# Side-chain replacements in a minibinder against a DUF2493 protein

A single tryptophan stands out in a target site otherwise rich in arginine, lysine and glycine. It belongs to a DUF2493 domain-containing protein from Planctomycetota, which a 66-residue minibinder faces with two helices. All structures and binding effects described here are computed predictions, and none has been measured.

Target sequence: MKTIIAGSRSIARISSRRWDYDQLATILNTAIAESGFKTTEVISGGAGGPDRAGEQWAARNGVPITVIKPDWKLGRGAGLIRNRELAAVGEALIALHDGESTGTQDMIDHMKAAGRPVHVVVLTA

Starting binder: SQKERDDAAALKTARGIARELRENGATNDLLDLAQDFLDHIRSSGKFEGVFPELERIVREAIRAAQ

The two are predicted to dock like this:
Amino acid sequence: MKTIIAGSRSIARISSRRWDYDQLATILNTAIAESGFKTTEVISGGAGGPDRAGEQWAARNGVPITVIKPDWKLGRGAGLIRNRELAAVGEALIALHDGESTGTQDMIDHMKAAGRPVHVVVLTA
Amino acid sequence: SQKERDDAAALKTARGIARELRENGATNDLLDLAQDFLDHIRSSGKFEGVFPELERIVREAIRAAQ
């Protein structure tokens, strides 16, 4: 399936605890396995943190990557618009959530409302 | 020209981000938005002439909101 791997850059800055990309890789491997999603393509928003970890996973595992970045000419809401484009392509979502990100929560809510599989991993300090 | 319109749109976005920072404070969501905006604009190479102003607008708002 085409799996969206998403989360906010702020996961790398949560409190006094910083998740490096080696730690995110381990977390993401576990999340993919636990989801039961047979990921054959990664859909990425092109941001730092979880988005980039998903791109790195795809590269390590030899699966295709589709990257959809915001068009910042559309204003401050360009990220939310981009998230709808991700949902138009992606069949499932894995979200690495800091518990606070409204953009990550919006992505989760949208995919669930569309009846699509969602696997959420909450990362706390 | 298209470049002038694109530059004006990017300036408007920067001002919108700055307004949100001033109104809501330096939340993780807004800091992520601001940094993603600046990183993407810088790496695109399409906004070199206006990037110093874009960066100034956003970083001053971050500083004021912290």

Each design makes one replacement in the parent, the best binder up to that point.

## Q35W

The predicted interface of Q35W is worse than that of the parent. Gln35, on binder helix 2, rests against target Arg9, whereas the tryptophan design cannot be placed reliably. The indole may be too bulky for this position, and glutamine stays.

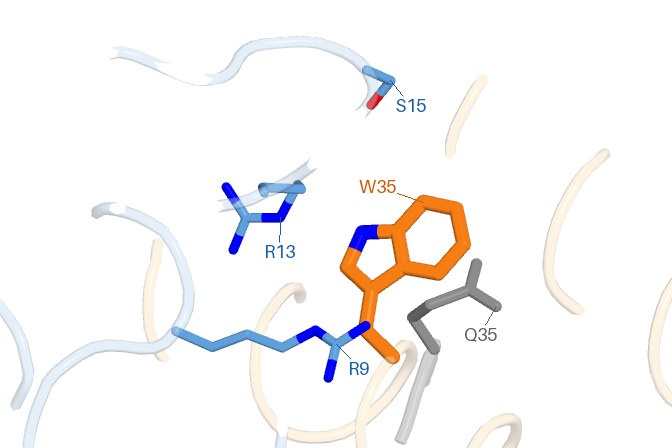
Q35W beside target Arg9, Arg13 and Ser15, with the old side chain in gray, the new one in orange and target residues in blue. Here and below, any dashes link polar atoms that lie close in one sampled model; some don't hold up in repeat predictions, and the text doesn't count them.

## D36T

D36T is expected to leave the binder holding the target far less tightly. Asp36, on helix 2, forms a salt bridge with target Arg9, and with threonine no convincing complex emerges. A neutral, branched side chain presumably cannot stand in for the carboxylate, so the parent is kept.

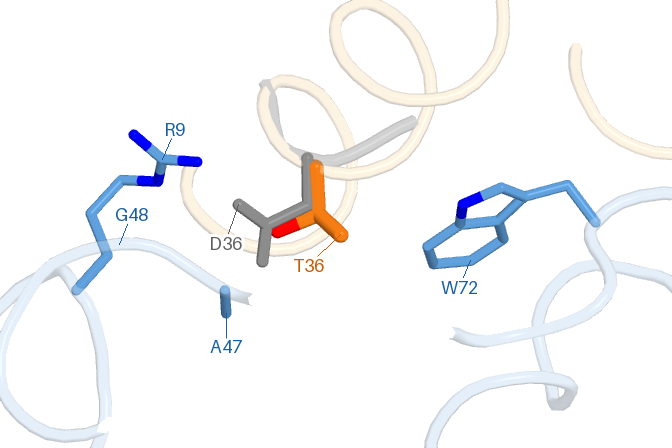
D36T laid onto the parent's pose, with target Arg9, Ala47, Gly48 and Trp72.

## D32V

D32V is predicted to be strongly affinity-lowering. Asp32, on helix 2, lies against target Arg9 and Ser10, hydrogen-bonds to the Ser10 backbone and pairs with Arg13. Valine can make neither polar interaction, which may be why its binding mode is unresolved. Aspartate remains.

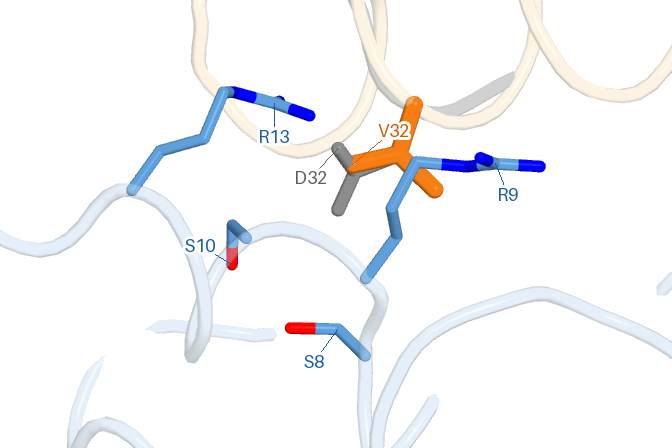
D32V laid onto the parent's pose, with target Ser8, Arg9, Ser10 and Arg13.

## D36N

The modelled interface of D36N is far poorer than the parent's. Asparagine nearly preserves the shape of binder Asp36, yet this design also lacks a dependable placement and is set aside. Together with D36T, it suggests that target Arg9 needs a negatively charged partner here.

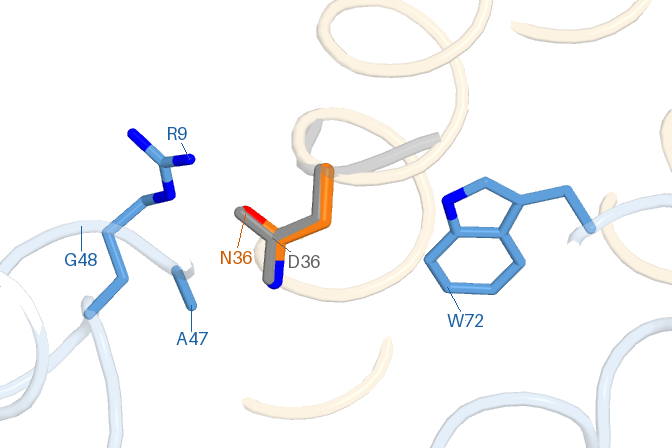
D36N superposed on the parent's pose, with target Arg9, Ala47, Gly48 and Trp72.

## D6E

By prediction, D6E leaves the binder much more weakly bound. Asp6, on helix 1, leans on target Lys73, while the glutamate design has no well-defined position on the target. The replacement keeps the charge and adds only a methylene, so this contact does not explain so large a loss. The parent stands.

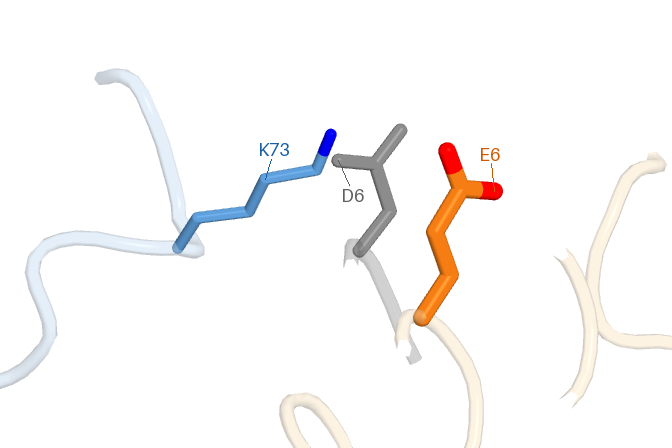
D6E beside target Lys73.

## H40Q

H40Q is computed to lower affinity sharply. His40, on helix 2, both touches target Trp72 and hydrogen-bonds to it. Glutamine yields no reliable complex, perhaps because a flexible amide, although able to hydrogen-bond, lacks the packing surface of an aromatic ring. Histidine is retained.

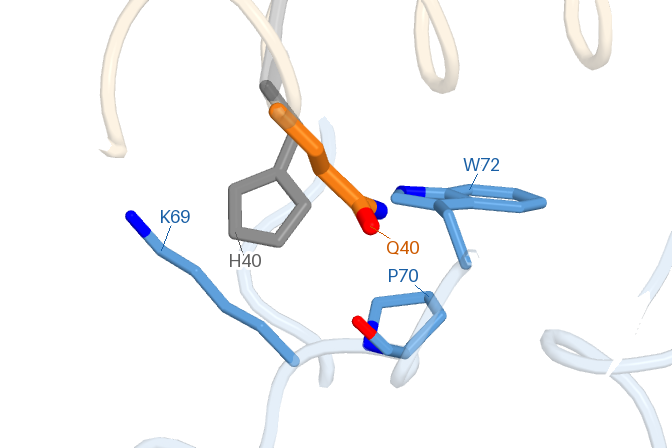
H40Q laid onto the parent's pose, with target Lys69, Pro70 and Trp72.

## I17V

For I17V, the predicted interface falls far below the parent's. Ile17, on helix 1, only grazes target Arg76, yet removing one carbon leaves the docking uncertain. So slight a contact hardly accounts for this, and a role in the binder's own packing is possible. Isoleucine stays.

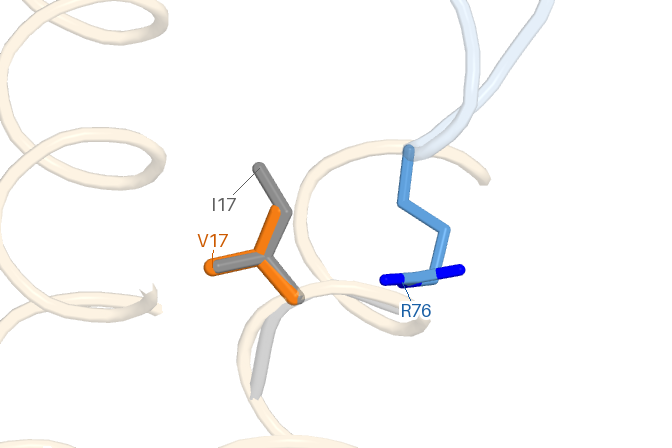
I17V superposed on the parent's pose, with target Arg76.

## Q35A

Q35A is expected to make the binder hold the target more tightly. Alanine rests against target Arg9 as glutamine did, so a methyl group suffices for that contact. Read alongside Q35W, this suggests that the position suits a small side chain, and alanine's preference for helices may also help. This design becomes the parent.

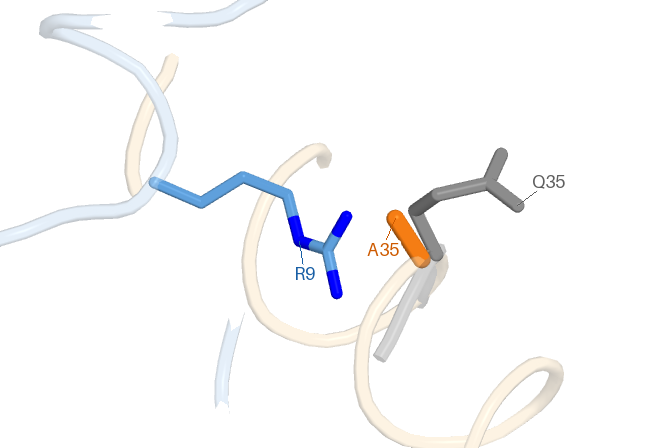
Q35A beside target Arg9.

## E20D

E20D is predicted to be affinity-enhancing. On helix 1, aspartate preserves both the packing and the salt bridge that glutamate makes with target Arg76, although binder His40 no longer packs against target Trp72. The shorter acid may give up less freedom on pairing, but the contacts alone do not explain the gain. Asp20 is carried forward with Ala35.

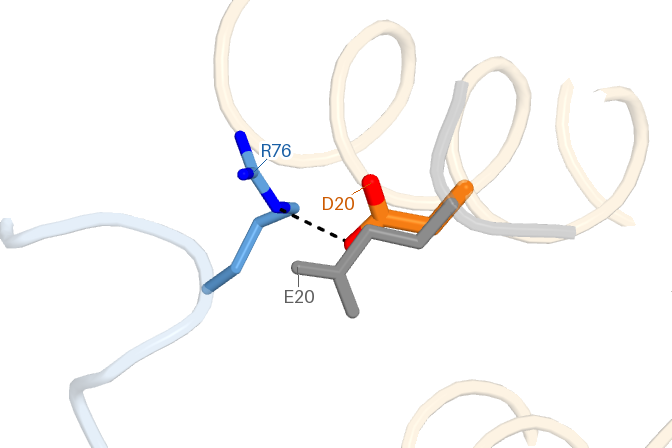
E20D beside target Arg76.

## S43E

The computed interface of S43E improves on the parent's. On helix 2, the hydrogen bond from Ser43 to target Lys69 becomes a salt bridge. Elsewhere, binder Asp36 gains contact with target Ala47 and a hydrogen bond to the Gly48 backbone. Binder His40 regains its packing against target Trp72, while binder Ile41 loses its own. The new charge pair plausibly seats the helix better against the target, and Glu43 joins the parent.

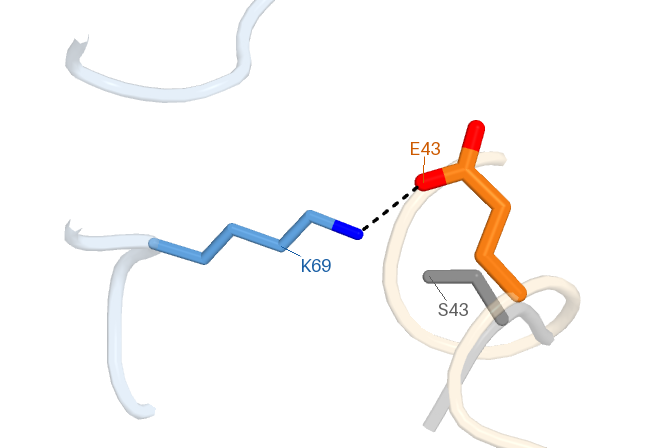
S43E beside target Lys69.

## D32W

D32W is expected to loosen binding greatly. In this parent, binder Asp32 hydrogen-bonds to both the side chain and the backbone of target Ser10, while still touching Arg9 and pairing with Arg13. Tryptophan, like valine, gives no trustworthy arrangement and is dropped. Similar losses with such different sizes point to the missing carboxylate as the cause.

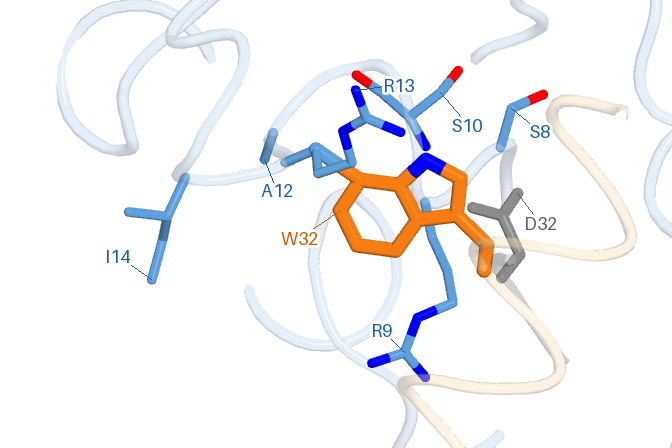
D32W among target Ser8, Arg9, Ser10, Ala12, Arg13 and Ile14.

## I17K

I17K is modelled as strongly affinity-lowering. Binder Ile17 merely brushes target Arg76, and the lysine design finds no clear placement. Repulsion from the arginine could contribute, but it would not explain I17V. Both results fit a need for isoleucine's hydrophobic bulk within the binder, and the parent is unchanged.

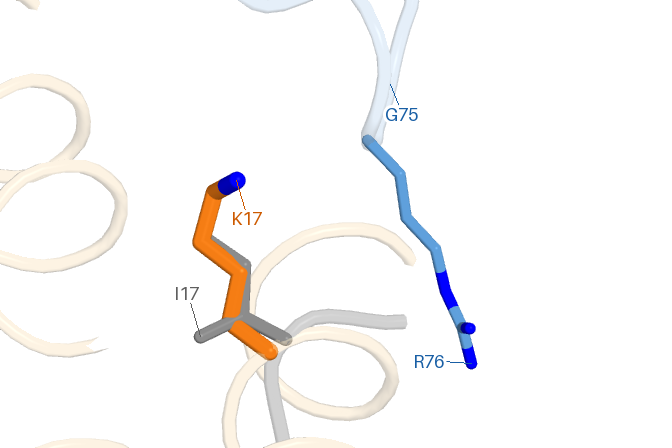
I17K near target Gly75 and Arg76.

## D29N

The predicted interface of D29N is poorer than the parent's. Asp29, on helix 2, sits against target Thr102 and hydrogen-bonds to both its backbone and its side chain. Asparagine keeps the packing and the backbone bond but loses the bond to the hydroxyl. Two accepting oxygens appear to suit this threonine better than an amide does, so aspartate stays.

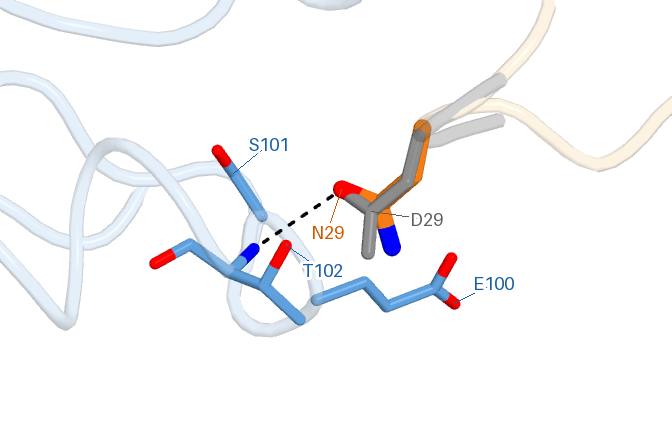
D29N beside target Glu100, Ser101 and Thr102.

## D20Q

By prediction, D20Q leaves the binder far less tightly bound. Binder Asp20 lies against target Arg76 and forms a salt bridge with it, whereas glutamine gives no settled complex. Since both acids support this pairing, loss of charge is the likely cause. Asp20 is kept.

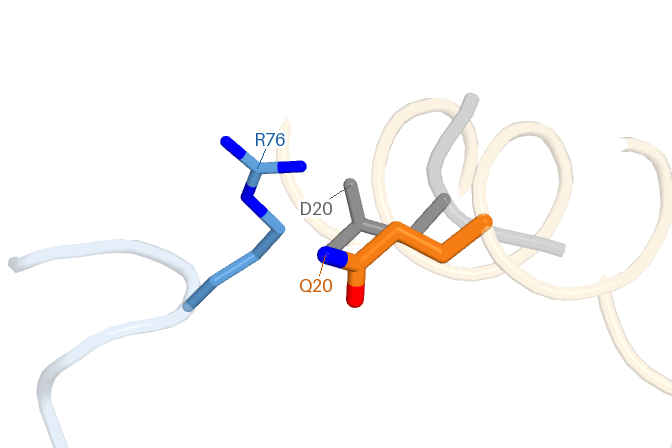
D20Q beside target Arg76.

## E43Y

E43Y is computed to reduce affinity greatly. The salt bridge to target Lys69 disappears, and tyrosine finds no lasting contact in its place. Binder Asp36 also loses the contacts with target Ala47 and Gly48 that accompany S43E. This reversal supports the idea that Glu43 helps position helix 2, and glutamate remains.

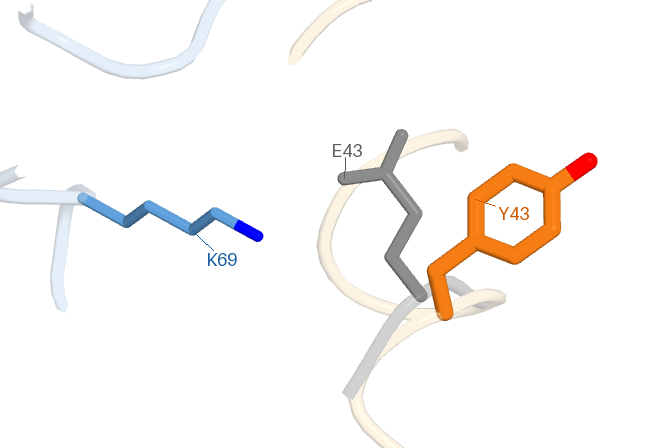
E43Y near target Lys69.

## D29R

The modelled interface of D29R is far worse than the parent's. Binder Asp29 makes two hydrogen bonds to target Thr102, but the arginine design cannot be docked with confidence. A long, positive hydrogen-bond donor probably fits badly where a compact acceptor serves, consistent with the milder loss for asparagine. The parent is retained.

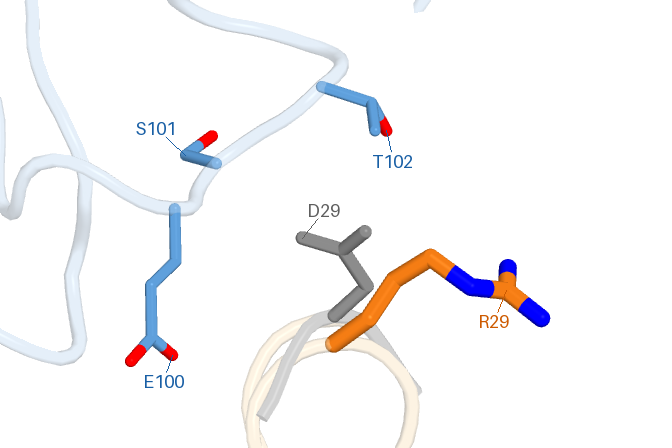
D29R near target Glu100, Ser101 and Thr102.

## A10V

A10V is expected to tighten binding. Ala10, on helix 1, makes no consistent contact with the target, whereas valine reaches target Lys73. Binder Ile41 recovers its packing against target Trp72, while binder Phe47 loses contact with Lys73. The two added methyl groups plausibly cover the lysine's aliphatic stem, and the replacement is carried forward.

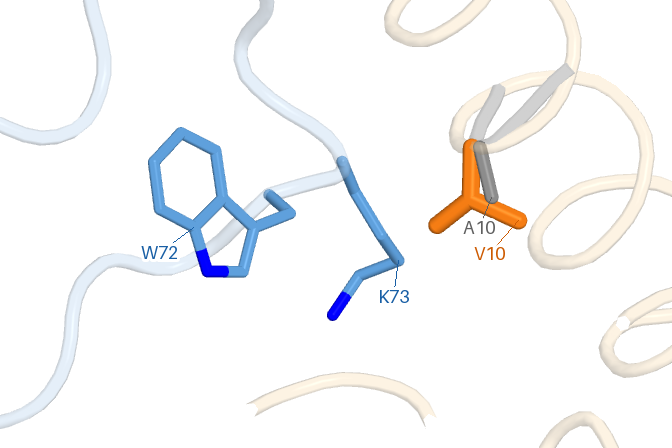
A10V beside target Trp72 and Lys73.

## A10V+E20D+Q35A+S43E

The best design overall is A10V+E20D+Q35A+S43E. Its interface is predicted with confidence and ranks far above that of the starting binder.

Final binder: SQKERDDAAVLKTARGIARDLRENGATNDLLDLAADFLDHIRESGKFEGVFPELERIVREAIRAAQ

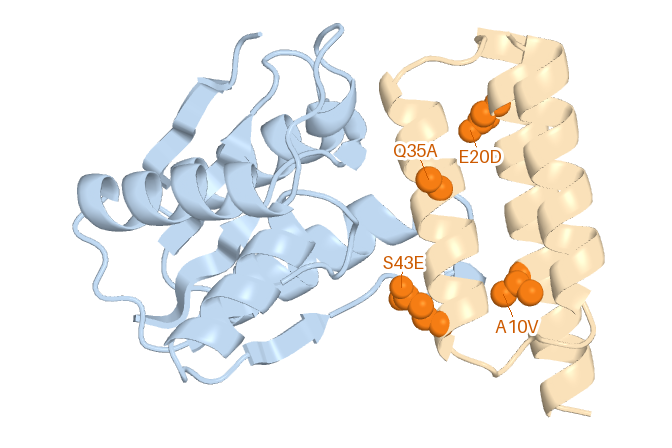
The final complex, with the target in pale blue, the binder in pale orange and the side chains that differ from the start as orange spheres.

## What the target asks of a binder

The predictions chiefly favor well-placed carboxylates. On helix 2, binder Asp32 engages target Ser10 and Arg13, Asp36 pairs with Arg9, Glu43 bridges to Lys69 and, in the final complex, Arg52, and Asp29 hydrogen-bonds to Thr102. Binder Asp39 also pairs with target Arg9, although no design tests it. On helix 1, position 20 favors an acid facing target Arg76, with aspartate ahead of glutamate.

Around target Trp72, the models prefer histidine to glutamine at binder position 40, with the untested Leu33, Phe37 and Ile41 supplying hydrophobic contact. They also favor valine at position 10 against target Lys73, alanine at 35 against target Arg9, and the existing Asp6 and Ile17, whose contacts do not explain their sensitivity.

The predictions disfavor neutralizing or reversing the tested acids, even with an amide of similar shape, and placing large aromatic side chains at binder positions 32, 35 or 43.